Designing a nanobody against a PqqD family protein

The target is a PqqD family protein from an Acidobacteriota bacterium, or possibly one domain of it. Its binding site spans helices, strands and loops, and mixes hydrophobic side chains with charged ones.

Target sequence: MKRKRNFLAMTPLRARDWNVGEDGRVRVLVPRYGSHRFGRWLAARVDRGPIRVRLDQTGSLVWKACDGTRNVAQIAEQVAPDLQAGSDEIHDRMSTYFRELEVSRFIRWQ

Starting nanobody sequence: QVQLVESGGGLVQAEGSLRLSCLVSGDPLLLGDMGWYRQAPGKQREFVARIDALGSTKYADSVRGRFTISKDNSKKTLYLQMGSLQPEDTAVYYCRLDSEDSYWGQGTQVTVSS

In silico complex, binder last:
Amino acid sequence: MKRKRNFLAMTPLRARDWNVGEDGRVRVLVPRYGSHRFGRWLAARVDRGPIRVRLDQTGSLVWKACDGTRNVAQIAEQVAPDLQAGSDEIHDRMSTYFRELEVSRFIRWQ
Amino acid sequence: QVQLVESGGGLVQAEGSLRLSCLVSGDPLLLGDMGWYRQAPGKQREFVARIDALGSTKYADSVRGRFTISKDNSKKTLYLQMGSLQPEDTAVYYCRLDSEDSYWGQGTQVTVSS
């Protein structure tokens, strides 16, 4: 790896529209047919909204913290009371979760 | 399409162990709760265990200390390690992925003989 910075020092920023349902859980909105011009045109034609991906409760807390002002270590500290696990385990869990968000293009790194 | 396929069920003697597996296919987003439920003959389906995307677990009181839920995201597989099995654990076990769309597996039979 060319970079020396570890994952915990990276700062995530939400890259998808989202809202919060009545249950307090985040829904991330994913374009049903792609985000390019044709996909947007098609979505409007079939009168179907975006795909709504519902995060679990703790994942919602993490998502809300991904506002571009906190690195992964700071986010982990913020949600640690809800995870009831040691620091190293929390960091491993965060790495796994952020990898899922990254591959789905739900976040970008600053 | 997301599909869940359970395996690992079977017949086992009391105090024995089994490990159930649930393979998730169809390019799923593993950002919601995953869990195990079971249904014994003549009874309602009941919660057994769940694990959230951040790895936090919860268990029904009847199985706490005997069962362990885990997952391997790289293999898209959910596990239930069942130990100290008793006849009352006999049921069809179902895997669930709970997101905006809830997905269920077909079930795998676990039979514990005395």

Residues are numbered sequentially along each chain, not by an antibody scheme. Every structure and every effect on binding here is a computed estimate, not a measurement. Each variant is made from, and compared with, the best design so far, called the current lead.

We begin with L54E and S99D. The binder's L54, in CDR2, rests against target T58, R93, M94 and Y97, while its S99, in CDR3, grazes target V53 and R54. Will the target be bound less tightly after these replacements? Yes, far less tightly, by prediction. No reliable binding arrangement emerges. A charge among largely hydrophobic neighbours is a plausible cause, though this variant cannot separate the replacements.

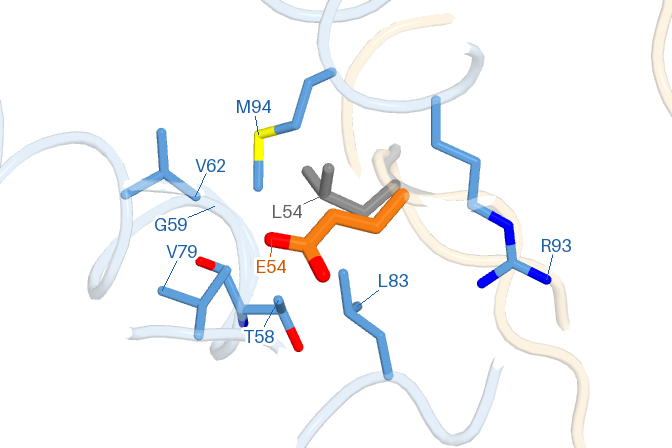
L54E laid onto the earlier design's pose, with the old side chain gray, the new one orange, and target residues including T58, R93 and M94 blue. Only one of the repeated predictions is pictured each time, with dashes for its possible hydrogen bonds; the text goes by what most predictions agree on, which may be fewer bonds.

Next come G32S and D98P. The binder's G32, in CDR1, lies at the edge of target R54 and D56, and its D98, in CDR3, forms a salt bridge with R54. Would you expect this pair to destabilise the complex? Yes, the complex is likely destabilised. Serine adds little, and proline offers R54 only a backbone hydrogen bond, so the lost charge pairing may be responsible.

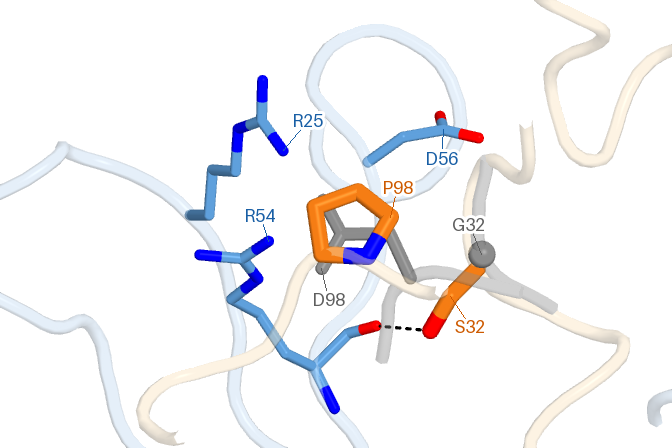
D98P and G32S beside target R25, R54 and D56.

L54F and S99R enlarge the binder's well-packed CDR2 leucine and its loosely engaged CDR3 serine. Is the change neutral as far as binding goes? No, it is predicted to be detrimental. F54 keeps the leucine's neighbours and reaches target L83, but loses a backbone hydrogen bond to R93. R99 engages target V53 and R54, while binder L29 leaves V53. The added bulk may shift the loops.

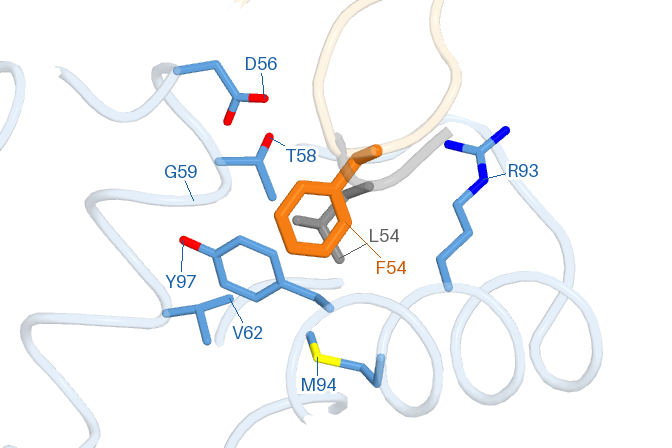
L54F among target T58, V62, R93, M94 and Y97.

G55N gives a side chain to a CDR2 glycine that only brushes target R93. Will the target be held less tightly? Yes, weaker binding is predicted, so the starting design remains the current lead. The variant cannot be placed with confidence, leaving no contacts to explain the result.

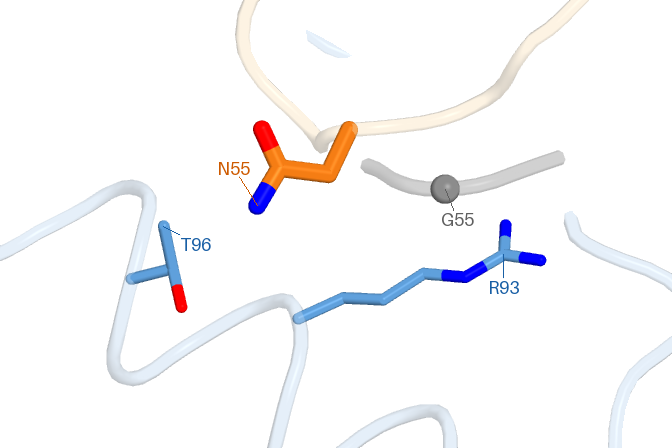
G55N near target R93 and T96.

Now take L31F with S99D. The binder's L31, in CDR1, sits among target L55, Y97, E100, L101 and F106, while S99 hardly reaches the target. Would you expect a destabilised complex? No, it is likely stabilised, and this variant becomes the current lead. F31 adds contact with target V53 and a backbone-to-backbone hydrogen bond with D56, and D99 hydrogen-bonds with target R54. A better-filled hydrophobic patch, the new polar contacts or both could account for the gain.

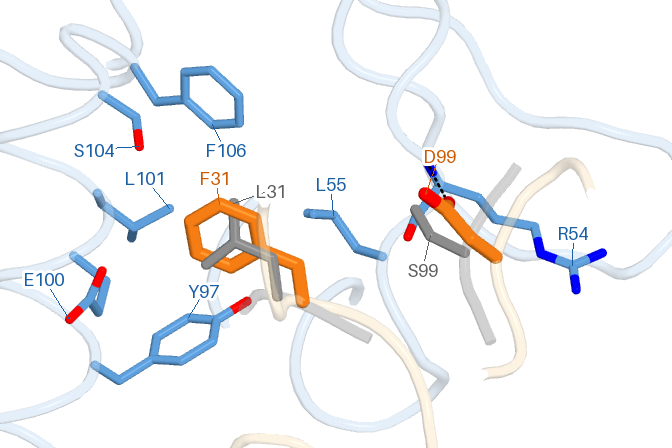
L31F and S99D with target R54, L55, Y97, L101 and F106.

L54I and G55Y alter the binder leucine lying against target T58, R93, M94 and Y97, and the glycine beside R93. Is this neutral for binding? No, it is modelled as detrimental. Y55 meets target T96 and hydrogen-bonds to target E100, but I54 retains only T58 and Y97. Isoleucine's branching near the backbone may fit this spot poorly.

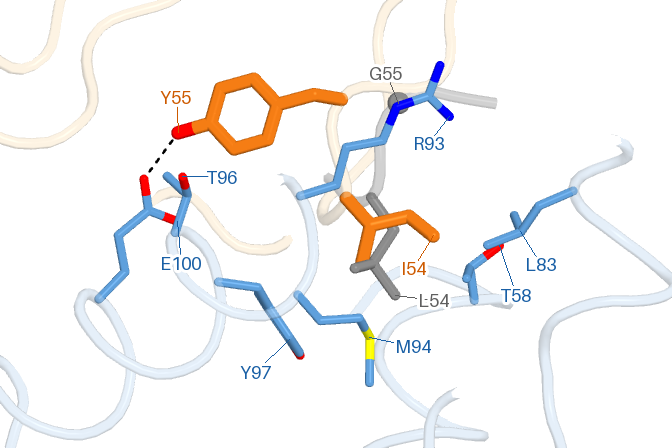
L54I and G55Y with target T58, R93, T96, Y97 and E100.

A53L enlarges a CDR2 alanine that touches target Y97 and hydrogen-bonds through its backbone to target D56. Will binding be looser? Yes, it is predicted to be much looser. No dependable arrangement is found, which suggests that leucine is hard to accommodate here.

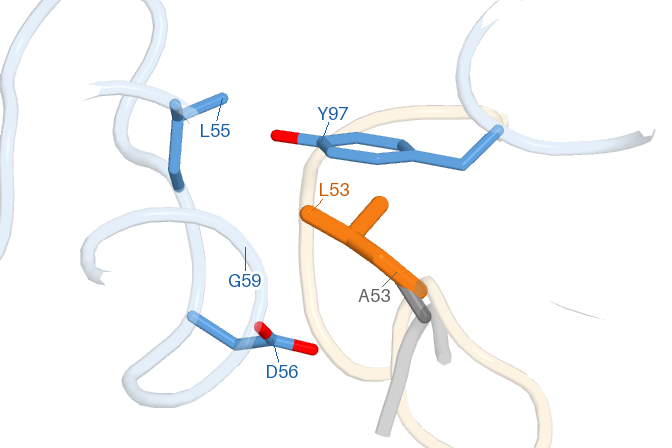
A53L beside target L55, D56, G59 and Y97.

F31L removes the binder's ring from the patch around target Y97 and F106, while G32K puts lysine where glycine skims target R54 and D56. Would you expect these to destabilise the complex? Yes, probably severely. L31 loses target V53 and the backbone bond with D56, and K32 makes only glancing contacts. Both the reversion and a positive charge near target R54 may contribute.

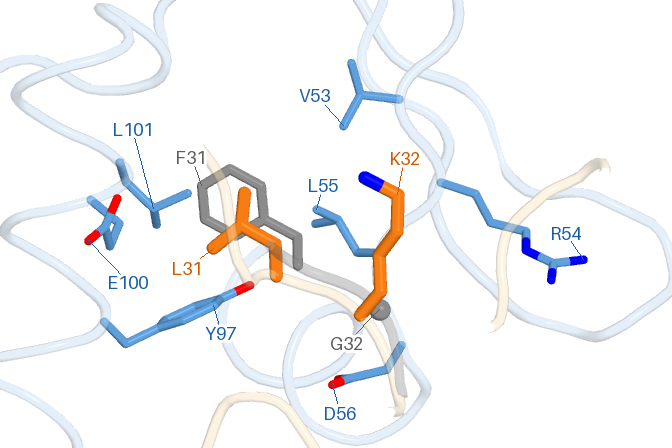
F31L and G32K with target V53, R54, D56 and Y97.

F31Y adds a hydroxyl to that same binder ring, and G55K replaces the glycine next to target R93. Is the pair neutral for binding? No, it is expected to be detrimental. Y31 keeps the ring's contacts and adds hydrogen bonds to target S104 and the backbone of target E100, so the contacts do not explain the loss. Burying a hydroxyl may be costly, or K55 may be repelled by R93.

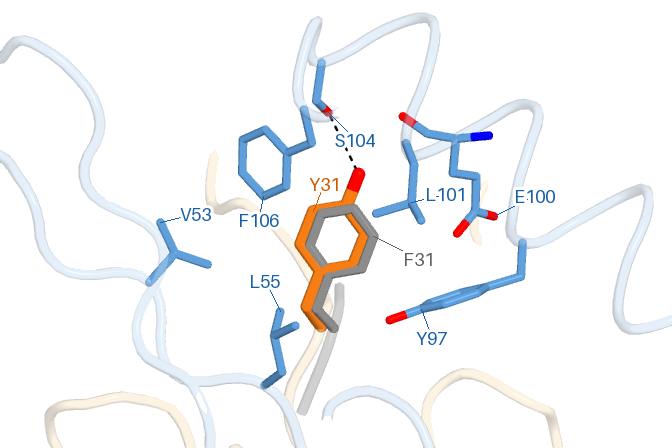
F31Y among target Y97, E100, S104 and F106.

Consider G55Q and S56V in CDR2. Both old residues skim target R93, and the serine also lies near target D82 and L83. Will the target be bound less tightly? No, more tightly, according to the prediction, and both replacements join the current lead. Q55 settles against R93 and V56 against L83. Turning marginal contacts into real packing probably helps, though neither replacement can be credited alone.

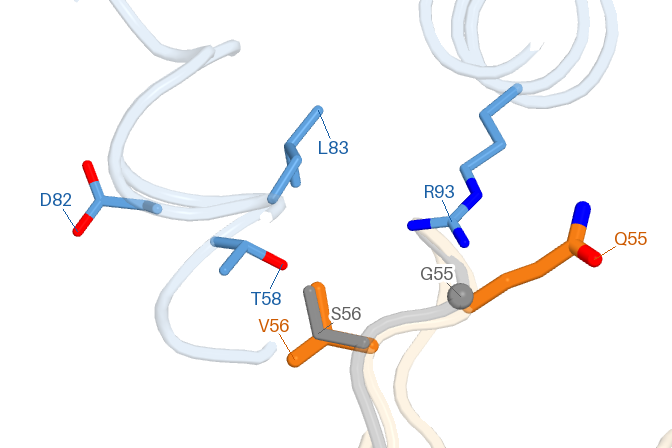
S56V and G55Q with target T58, D82, L83 and R93.

D52S replaces a CDR2 aspartate that hydrogen-bonds to target T58 and presses against target D56. Would you expect it to destabilise the complex? No, the complex is likely stabilised, and S52 is carried forward. Serine scarcely touches either residue. Relieving the repulsion between neighbouring negative charges seems to be worth more than the hydrogen bond.

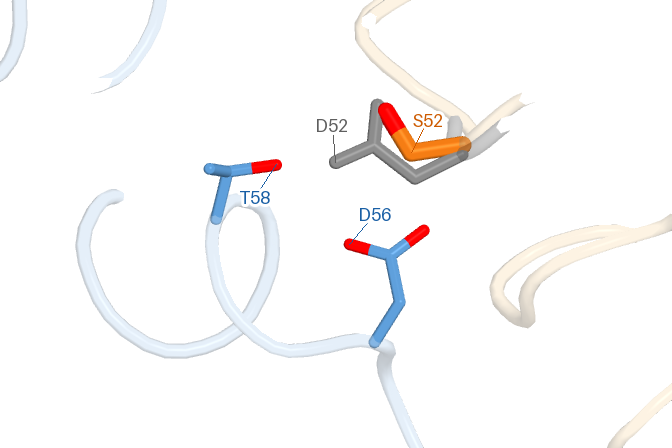
D52S beside target D56 and T58.

A53L returns on this new lead, where the binder's alanine still meets target D56 and Y97. Is it neutral in this setting? No, it is predicted to be strongly detrimental. Leucine keeps those contacts and reaches target E100, but binder L54 loses target V62. The larger side chain may nudge its neighbour out of position.

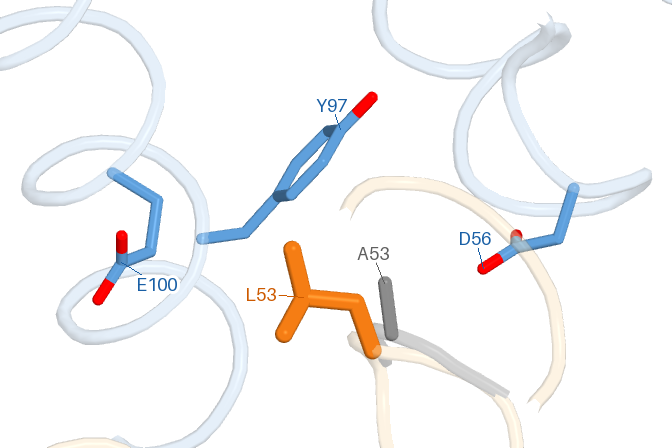
A53L with target D56, Y97 and E100.

E100Y changes the binder's own E100, in CDR3, which forms salt bridges with target R27 and R52. Will the target be held less tightly? Yes, the computed binding is weaker. Tyrosine leans on target I51 instead, which apparently does not repay the lost charge pairing.

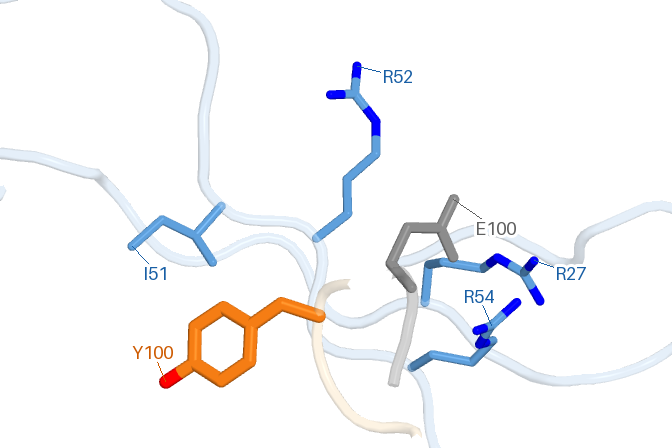
E100Y near target R27, I51, R52 and R54.

G32P replaces the binder glycine near target R54 and D56, and L54V shortens the leucine now surrounded by target T58, V62, L83, R93, M94 and Y97. Would you expect a less stable complex? Yes, it is likely far less stable. No trustworthy arrangement results. Proline may distort CDR1, and valine may be too short to fill the leucine's place.

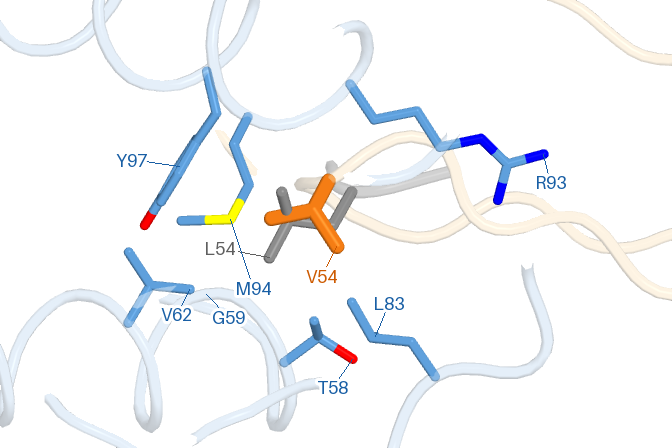
L54V among target T58, V62, L83, M94 and Y97.

Suppose A53L and E100Y come together, replacing the binder alanine against target Y97 and the glutamate paired with target R27 and R52. Is the combination neutral? No, it is predicted to be detrimental. L53 adds target L55 and Y100 finds target I51 and V53, but binder F31 loses L55, Y97 and its bond with D56. CDR1 appears to shift, with new contacts from its L29 and L30 perhaps softening the penalty seen for A53L alone.

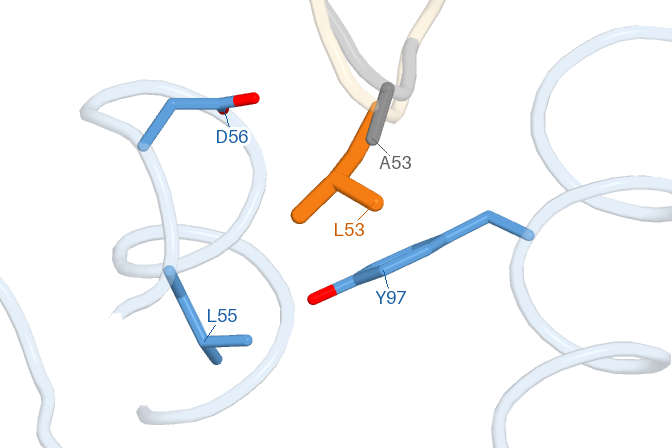
A53L with target L55, D56 and Y97.

Another variant pairs A53L, at that same spot beside target Y97, with P28H, at a CDR1 position with no lasting target contact. Will binding be less tight? Yes, much less tight, as modelled. H28 stays unengaged. Binder D33 gains a salt bridge with target R25, but CDR2 loses contact with target V62 and M94, and its V56 leaves target L83. Crowding at position 53 again seems likely.

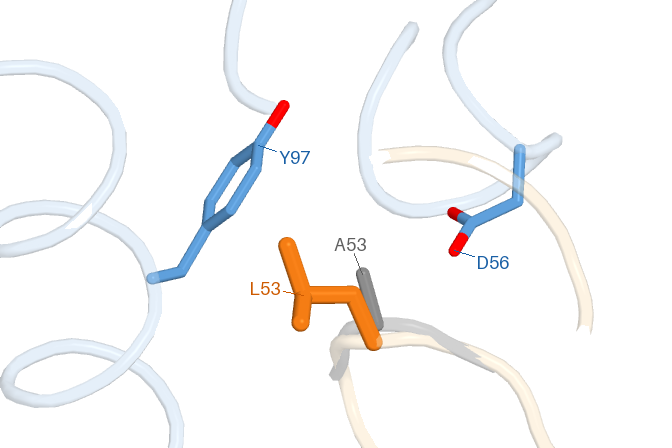
A53L beside target D56 and Y97.

P28H now accompanies S52D, changing the binder's unengaged proline and the serine lying lightly by target D56 and T58. Would you expect this to destabilise the complex? Yes, it likely does. H28 finds no steady partner, and D52 regains its hydrogen bond to T58 along with its closeness to D56. Renewed repulsion is the probable cause.

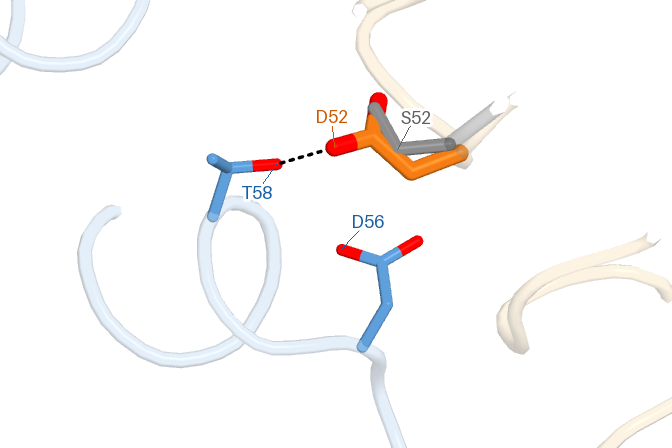
S52D beside target D56 and T58.

S52L puts a larger, uncharged side chain in place of that same serine near target D56 and T58. Is it neutral for binding? No, it is predicted to be detrimental. L52 presses on D56, while binder L54 and V56 lose target V62 and L83 respectively. Size seems to matter here as well as charge.

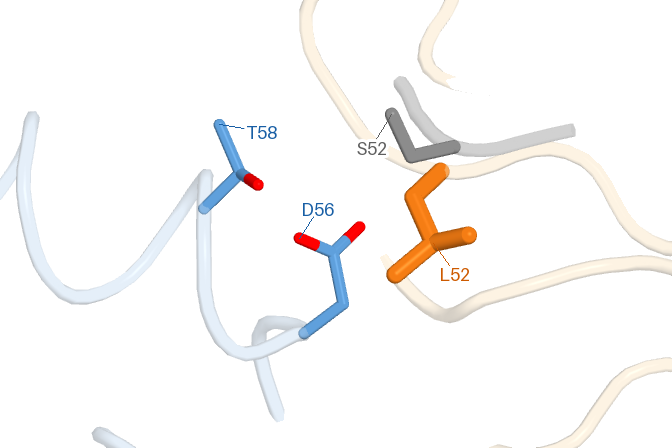
S52L beside target D56 and T58.

The best design overall carries L31F, D52S, G55Q, S56V and S99D. It is predicted to bind far better than the starting nanobody, with a confidently modelled interface.

Final sequence: QVQLVESGGGLVQAEGSLRLSCLVSGDPLLFGDMGWYRQAPGKQREFVARISALQVTKYADSVRGRFTISKDNSKKTLYLQMGSLQPEDTAVYYCRLDDEDSYWGQGTQVTVSS

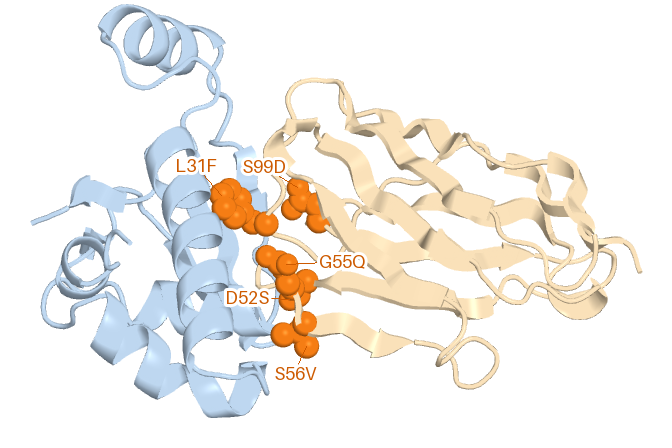
The whole final complex, with the target pale blue, the binder pale orange and the side chains that differ from the start as orange spheres.

The predictions favour a binder with hydrophobic anchors at positions 31 and 54: phenylalanine among target L55, Y97, L101 and F106, and leucine among target V62, L83, M94 and Y97. Around the leucine, they favour a small, uncharged serine at binder position 52, alanine at 53, and glutamine and valine together at 55 and 56 to meet target R93 and L83. In CDR3 they favour acidic residues at 98, 99 and 100, facing the target's R25, R27, R52 and R54.

They argue against bulk at binder positions 52 and 53, a negative charge at 52 beside target D56, and giving up the CDR3 salt bridges. Every variant replacing binder G32 or L54 also fares worse, although each carries another replacement, so keeping those two is a prudent choice on less direct evidence.